Scientist: The target is the basal-body rod modification protein FlgD from Pseudomonadota: MTIATDPIQNWAAQAQAAAEAQAKKDQTLGIDSFLTLMTAQLRNQDPLKPLEGTEFISQLATFGTVTGVQDMGASLETLASSLRATQTLNGATMIGRDILASADSFDHTQGGSVTGQIDVPPGTTSLQLRITDSTGAVVREIQLETAEGAQNFTWDGLRNDGTQAESDTYDIEAVATVQGETGSLEVLMSGRVSSVSLDATGTNLSLNTATLGSISMADVRRVQ

The starting binder is a nanobody: QVQLVESGGGVVQPGRSLRLSCAASGFFLYDFYMGWYRQAPGKQRELVASISGRDGITYYADSVKGRFTISRDNSKNTMYLQMNSLKPEDTAVYYCAKFRKRGSSIEPNVWGQGTQVTVSS

Predicted starting complex, target first:
């Protein structure tokens, strides 16, 4: 999830659709009652008060505006339902698949391995993967190939001394020298999707993974 | 080793412009979510603008939308905030920040020292 594409847009669309549906209900009941009352009042109208016709026209215009807004709301509700169905279908097809997402940390289970990718820029002369435990201690350093492009990596779960790293949350960093400058590159981590979750609005889909936790569909960079 | 250094603050009259710079070292700025925050005296630090990593998707707070522009220069590993039509309420210390991601959680984890912007007649 990015700040620019957050659930505020989905919440606003859903709230508008719900308001439109309720307004359509109320308008149908209100028009019949309103016309009945106005007919009764016209029969009893004081002929010296002609300005009430202007108010009547204004009230009719208001009802017409609400009807038009209600019709647009029904269309928006249908579109929102189609988008939710599409997101749910996309999420369901993700179960059991591996996804790649940008990550600075991941969860490791002892005895397992983790994989990912680094997009290596041109001019890279060194590339090292550095894995650090929750105390800040370096657990593993892995030299990687510096060929330009998407480069896969695997951590077999072993520390530098060859022993198994315990289950924990680890930090990961790709330290590279690119055209003479040293710094960190983005790391894409792999996660297997075990289940999907929808938020209360039904518009934001999250993919649950053991390695990366909960990942918004918007944060998936690649599907493998 | 990761460091952010802001510059370009100063005292300007309302309606004028300033351009803030944030030089990054220890990481390649283009790959990461970055943002500008500001903190007026007695107020909480607030996000002013941000830019996502390689996608380049920008966000602006309502109070600055249309007046401020965030940008980057990959060759200089530097992020910028162009501030046009400055108002007295823009007076604050401006900070750049690098964000950290875990899953869909995002939060700032590295801050610069800040640069003062004062808008007064």
């Amino acid at each position: 999830m990015t700040i620019a594409t957050d659930p505020i847009q989905n919440w606003a669309a859903q709230a508008q659709a719900a308001a439109e549906a309720q307004a359509k209900k109320d308008q149908t009941l209100g028009i019949d009652s309103f016309l009945t009352l106005m007919t009764a009042q016209l029969r009893n109208q004081d002929p010296l008060k002609p300005l009430e016709g202007t108010e009547f026209i204004s009230q009719l215009a208001t009802f017409g505006t609400v009807t038009g807004v209600q019709d647009m709301g029904a269309s928006l509700e249908t579109l929102a339902s189609s988008l939710r169905a599409t997101q749910t279908l996309n999420g369901a097809t993700m179960i059991g698949r591996d996804i790649l997402a940008s990550a600075d940390s991941f969860d490791h289970t002892q005895g397992g391995s983790v994989t990912g990718q680094i997009d290596v820029p041109p001019g890279t002369t060194s590339l090292q993967l550095r894995i650090t435990d929750s105390t800040g201690a370096v657990v593993r350093e892995i030299q990687l190939e510096t060929a330009e492009g998407a480069q896969n990596f695997t951590w077999d779960g072993l520390r530098n001394d060859g022993t198994q790293a315990e289950s924990d949350t680890y930090d990961i960093e790709a330290v590279a020298t690119v055209q003479g400058e040293t710094g960190s590159l983005e790391v894409l981590m792999s996660g297997r999707v075990s289940s999907v979750s929808l938020d209360a609005t039904g518009t934001n889909l999250s993919l649950n993974t053991a390695t990366l936790g909960s990942i918004s569909m918007a944060d998936v960079r690649r599907v493998q | 080793q990761v460091q952010l250094v802001e510059s370009g603050g100063g005292v300007v009259q309302p309606g004028r412009s300033l351009r803030l710079s944030c030089a990054a070292s220890g990481f390649f700025l283009y790959d990461f979510y970055m943002g500008w925050y500001r903190q007026a005296p007695g107020k909480q630090r607030e996000l002013v603008a941000s830019i996502s990593g390689r996608d380049g998707i920008t966000y602006y707070a309502d109070s600055v939308k249309g007046r401020f522009t965030i940008s980057r220069d990959n060759s200089k590993n530097t992020m910028y905030l162009q501030m046009n039509s400055l108002k007295p309420e823009d007076t604050a210390v401006y900070y750049c920040a690098k964000f950290r991601k875990r899953g869909s959680s995002i939060e700032p984890n590295v801050w610069g020292q800040g640069t003062q912007v004062t808008v007064s007649s």

Where does it sit?

Colleague: With each chain numbered sequentially, not by an antibody scheme, CDR1 lies along target residues V178 to E186. Binder G26 and F28 form backbone hydrogen bonds with target S184. CDR3 meets an acidic patch, where binder R100, K101 and R102 form salt bridges with target D171, D219 and D107, respectively. In CDR2, R54 pairs with target D119. These structures and all effects on binding are computed, with no experimental test.

Scientist: Binder K101 also hydrogen-bonds through its backbone to target D104. What does K101R do?

Colleague: It is predicted to be beneficial and becomes the reference, the design that new mutants are built on and compared with. Arginine keeps the bonds to target D104 and D219 and adds packing against target S102 and D219, while binder R102 gains contact with target L212. The broader charged group may fit more snugly in this setting.

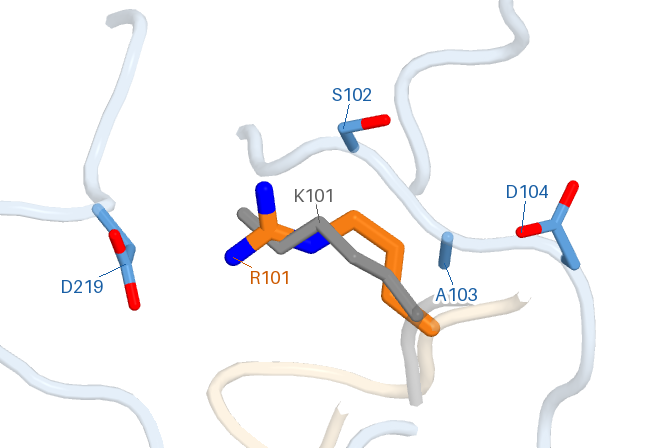
K101R beside target S102, D104 and D219, with the old side chain gray, the new one orange and target residues blue. In every panel, a dashed line is a polar contact in that particular model; the discussion ignores those that don't recur across predictions.

Scientist: Binder N109, in CDR3, has no stable contact with the target. How about N109S?

Colleague: The calculation favors it, so the reference is now K101R+N109S. Serine makes no lasting contact either, although binder F32 now reaches target E186. An indirect effect on loop shape is possible, but the contacts offer no clear explanation.

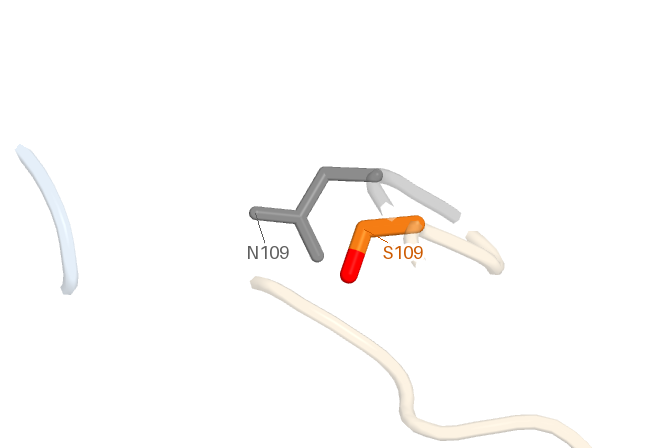
N109S, with no target residue near enough to be drawn.

Scientist: Binder G103, also in CDR3, just grazes target L212, S214 and I215. What happens with G103V?

Colleague: It is predicted to be strongly deleterious, and the binder can no longer be placed reliably. Glycine takes little room and allows unusual backbone angles, so a branched side chain may crowd the target or strain the loop.

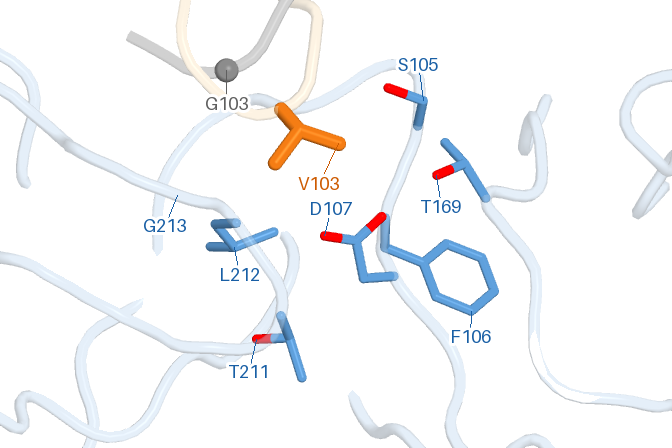
G103V with target S105, D107, T211 and L212.

Scientist: In CDR1, binder F27 rests against target S184. How does F27M fare?

Colleague: It is a much poorer predicted binder. Methionine only brushes target G183 and S184, and binder R54 loses its hydrogen bond and salt bridge to target D119. A flexible chain probably supports CDR1 less well than a rigid ring, even though both are hydrophobic.

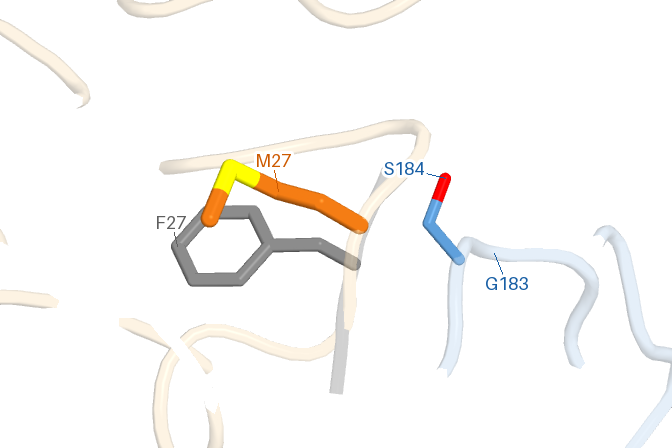
F27M beside target G183 and S184.

Scientist: What about G103I, at the binder glycine that skims target L212, S214 and I215?

Colleague: The calculation strongly disfavors it, and no dependable binding arrangement emerges. Isoleucine branches next to the backbone, as valine does, so the same crowding or strain may apply.

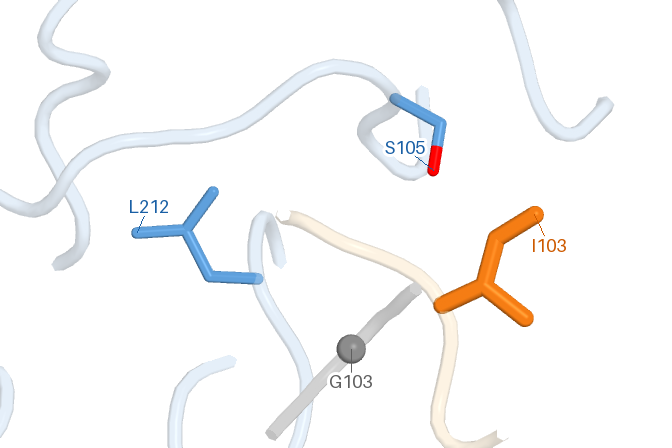
G103I laid onto the reference pose, with target S105 and L212.

Scientist: Its CDR3 neighbor S104 lies against target I215. What does S104R give?

Colleague: That mutant underperforms in silico. Arginine hydrogen-bonds to target S206 and S214 and packs against S214, but gives up the I215 contact. The new bonds may not repay the cost of fitting a long, flexible chain where a small one sits close to the target.

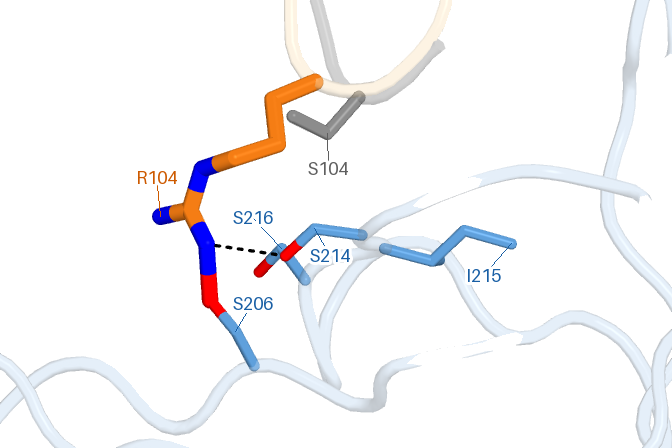
S104R with target S206, S214, I215 and S216.

Scientist: Binder R101 has a backbone hydrogen bond to target D104 and a salt bridge with target D219. And R101S?

Colleague: It is predicted to diminish binding sharply, and the binder's position becomes uncertain. Serine is short and uncharged and cannot form the salt bridge, which suggests that a long, positive side chain anchors CDR3 here.

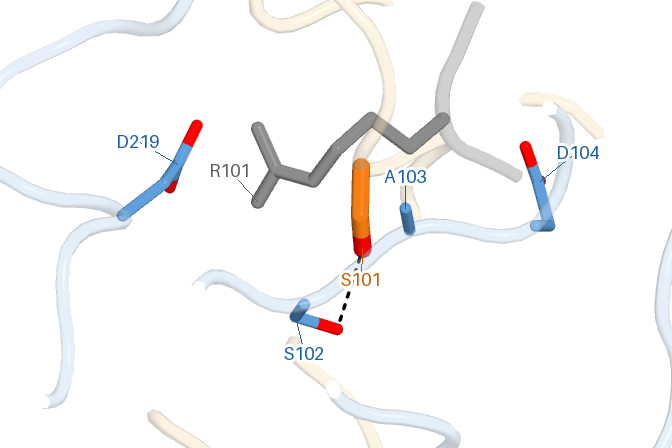
R101S near target S102, D104 and D219.

Scientist: Binder F28, in CDR1, contacts target V178 and the stretch from E181 to L185, besides its backbone bond to S184. What comes of F28L?

Colleague: It underperforms by a wide margin in silico. Leucine makes only glancing contact with target T182 and G183, and the binder shifts. Binder G26 loses its bond to target S184, and binder D31 moves its hydrogen bond from target E186 to S184. Leucine probably lacks the broad, flat face needed to cover this surface.

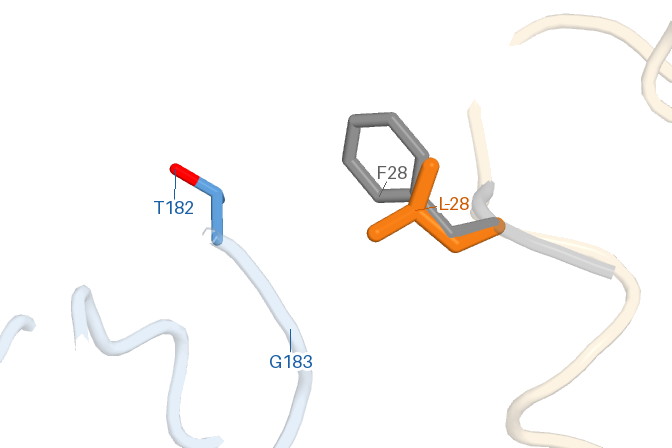
F28L with target T182 and G183, the old binder laid onto the new pose.

Scientist: Binder D31, in CDR1, touches target E186 and hydrogen-bonds to its backbone, which puts two negative charges close together. How does D31N do?

Colleague: This replacement is predicted to be strongly deleterious. Asparagine still touches target E186, but without the hydrogen bond. Binder F28 loses its backbone bond to target S184, and binder F32 loses contact with target L185 and E186. Removing the repulsion seems insufficient when nothing makes up for the lost interactions.

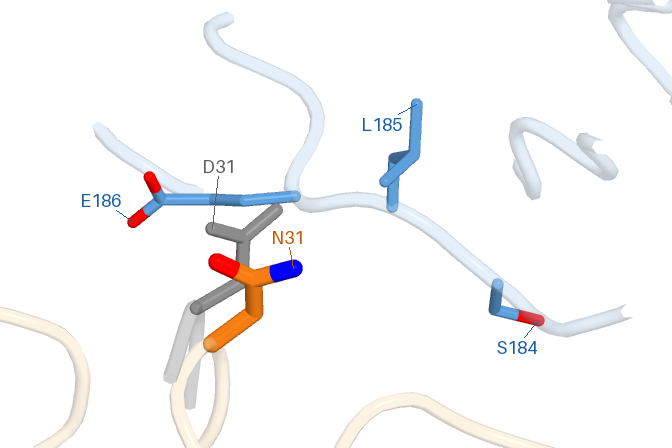
D31N beside target S184, L185 and E186.

Scientist: And D31K, which reverses that binder charge next to target E186?

Colleague: It is a far poorer predicted binder, with no trustworthy placement from which to read a cause. Offering an opposite charge is apparently not enough at this position.

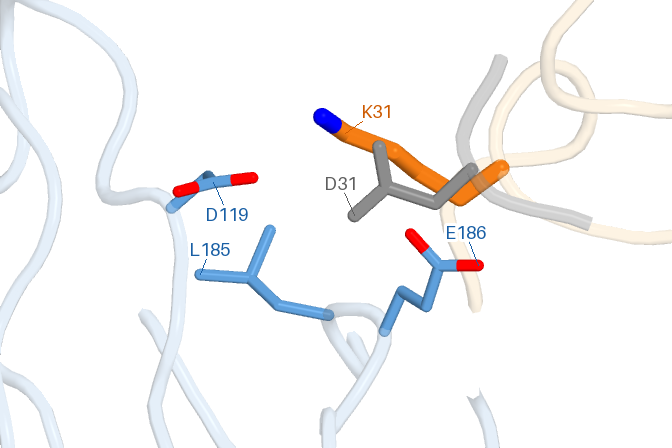
D31K with target D119, L185 and E186.

Scientist: Back at binder F27, which leans on target S184, what does F27S do?

Colleague: It is heavily disfavored by the calculation. Serine scarcely reaches target S184, and binder G26 loses its backbone bond to that residue. Together with the methionine result, this suggests that the ring helps hold CDR1 against the target strand.

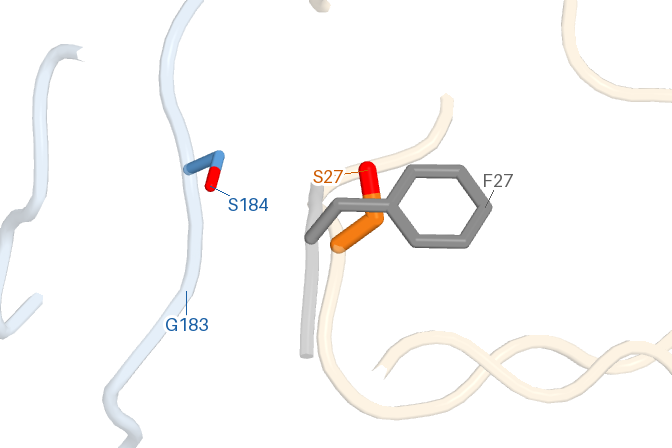
F27S near target G183 and S184.

Scientist: Binder F32, in CDR1, sits against target S184, L185 and E186. What is the effect of F32Y?

Colleague: It is predicted to diminish binding. Tyrosine instead contacts target D104 and E173, hydrogen-bonding to the latter, and the binder moves. Its N-terminus gains bonds to target T135 and G136, but binder G26 loses target S184, and binder F28 loses target V178 and E181. The added hydroxyl may find a polar partner at the expense of the CDR1 fit.

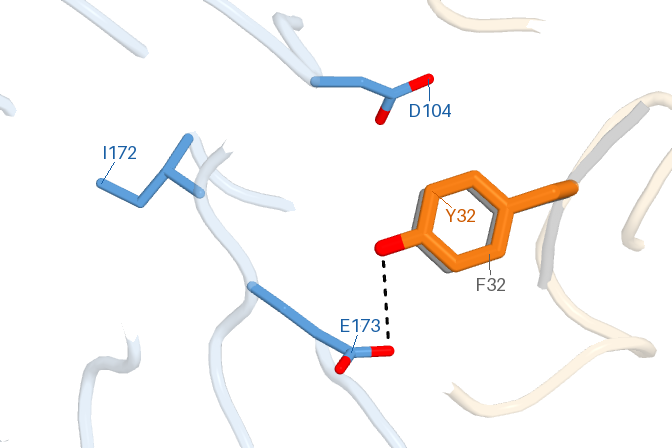
F32Y with target D104, I172 and E173, the old binder laid onto the new pose.

Scientist: In CDR3, binder R100 touches target D104 and pairs with target D171. How about R100I?

Colleague: It is a poorer predicted binder. Isoleucine keeps the contact with target D104 but cannot form the salt bridge, and binder R54 also loses its bridge to target D119. Hydrophobic contact probably cannot substitute for charge pairing on this acidic surface.

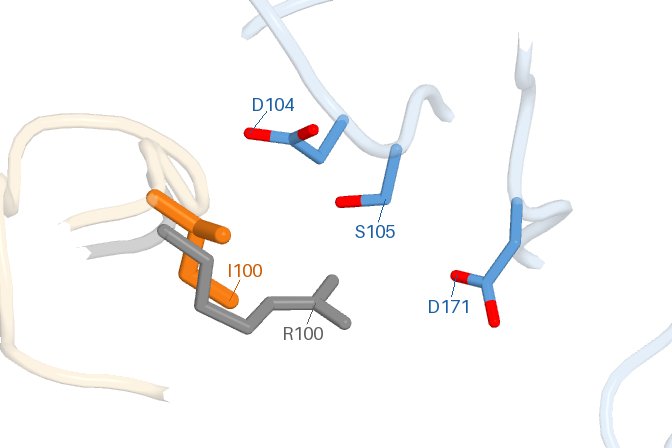
R100I beside target D104, S105 and D171.

Scientist: What happens with F28H, where the binder's phenylalanine covers target V178 and E181 to L185?

Colleague: It is predicted to diminish binding greatly. Histidine only skims target E173, T182 and G183. The binder shifts, losing the bonds from its G26 to target S184 and from its D31 to target E186. A smaller, more polar ring seems inadequate, so size and hydrophobicity probably matter along with flatness.

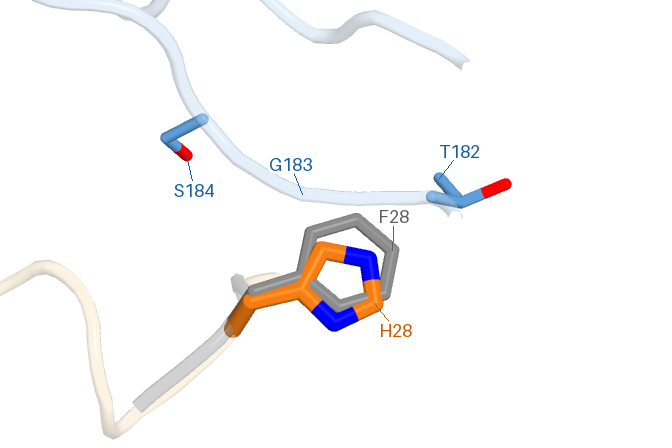
F28H with target T182, G183 and S184, the old binder laid onto the new pose.

Scientist: Binder D31 still bonds to the backbone of target E186, close to its like charge. What does D31Y do?

Colleague: It is predicted to boost binding, making K101R+N109S+D31Y the reference. Tyrosine gives up the hydrogen bond but lies against target L185 and E186. Binder R54 gains a salt bridge with target E186, and binder G103 a backbone bond with target L212. In exchange, binder F32 loses target E186, and R54 its bond to the backbone of target D119. Asparagine also removes the charge, so the difference plausibly comes from the ring's added packing.

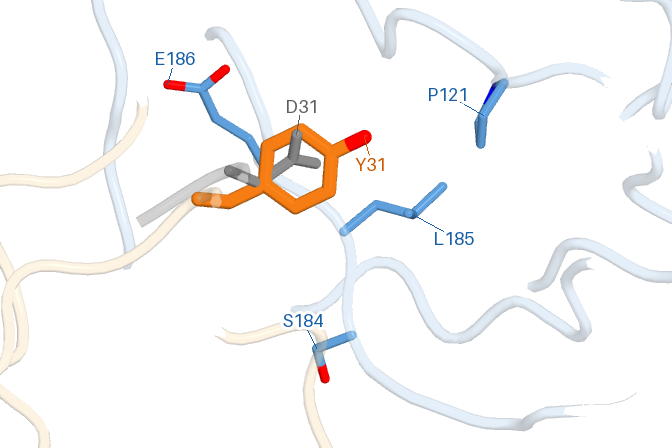
D31Y among target P121, S184, L185 and E186.

Scientist: In this reference, binder R101 touches target S102, bonds to target D104 and pairs with target D219. What about R101K?

Colleague: It is predicted to be neutral, so the reference keeps arginine. Lysine loses the contact with target S102 but retains the hydrogen bonds and the salt bridge. Arginine's earlier advantage may depend on the surrounding sequence, with positive charge the more basic need.

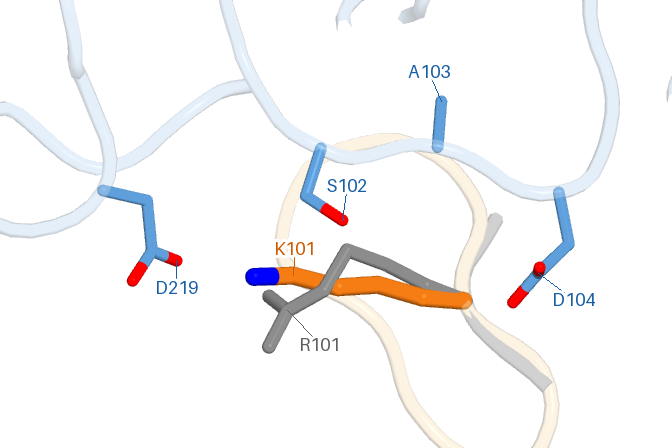
R101K beside target S102, D104 and D219.

Scientist: Which design comes out best overall?

Colleague: K101R+N109S+D31Y, which has a confidently modeled interface and far outperforms the starting nanobody in silico: QVQLVESGGGVVQPGRSLRLSCAASGFFLYYFYMGWYRQAPGKQRELVASISGRDGITYYADSVKGRFTISRDNSKNTMYLQMNSLKPEDTAVYYCAKFRRRGSSIEPSVWGQGTQVTVSS

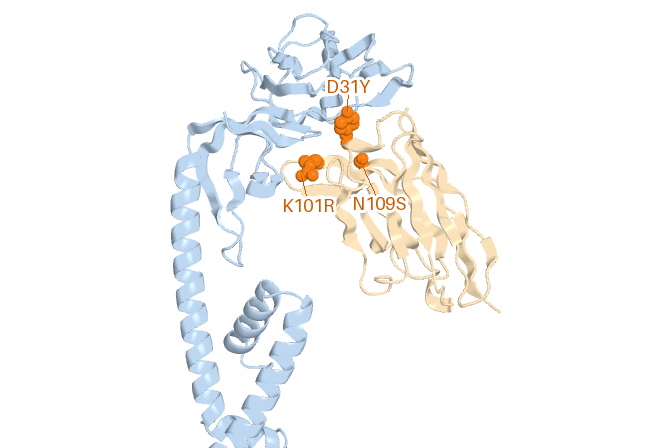
The whole final complex, with the target pale blue, the binder pale orange and the side chains from K101R+N109S+D31Y as orange spheres.

Scientist: So what does this target want from a binder?

Colleague: The predictions favor an aromatic CDR1 spread over target V178 and E181 to E186, with binder G26 and F28 bonded through their backbones to target S184. That means phenylalanine at binder positions 27, 28 and 32, and tyrosine at 31. They also favor positive side chains facing the target's acids: binder R54 toward D119 and E186, binder R100 toward D171, arginine or lysine at binder 101 toward D219, and binder R102 toward D107. For R54 and R102, that rests on modeled contacts alone. Binder G103 and S104 are best left small, close to target L212 to S216, and serine is preferred at binder 109 for unclear reasons.

On the binder, the calculation disfavors removing the phenyl ring at 27 or 28, adding a hydroxyl at 32, asparagine or lysine at 31, losing the charge at 100 or 101, branched residues at 103, and arginine at 104.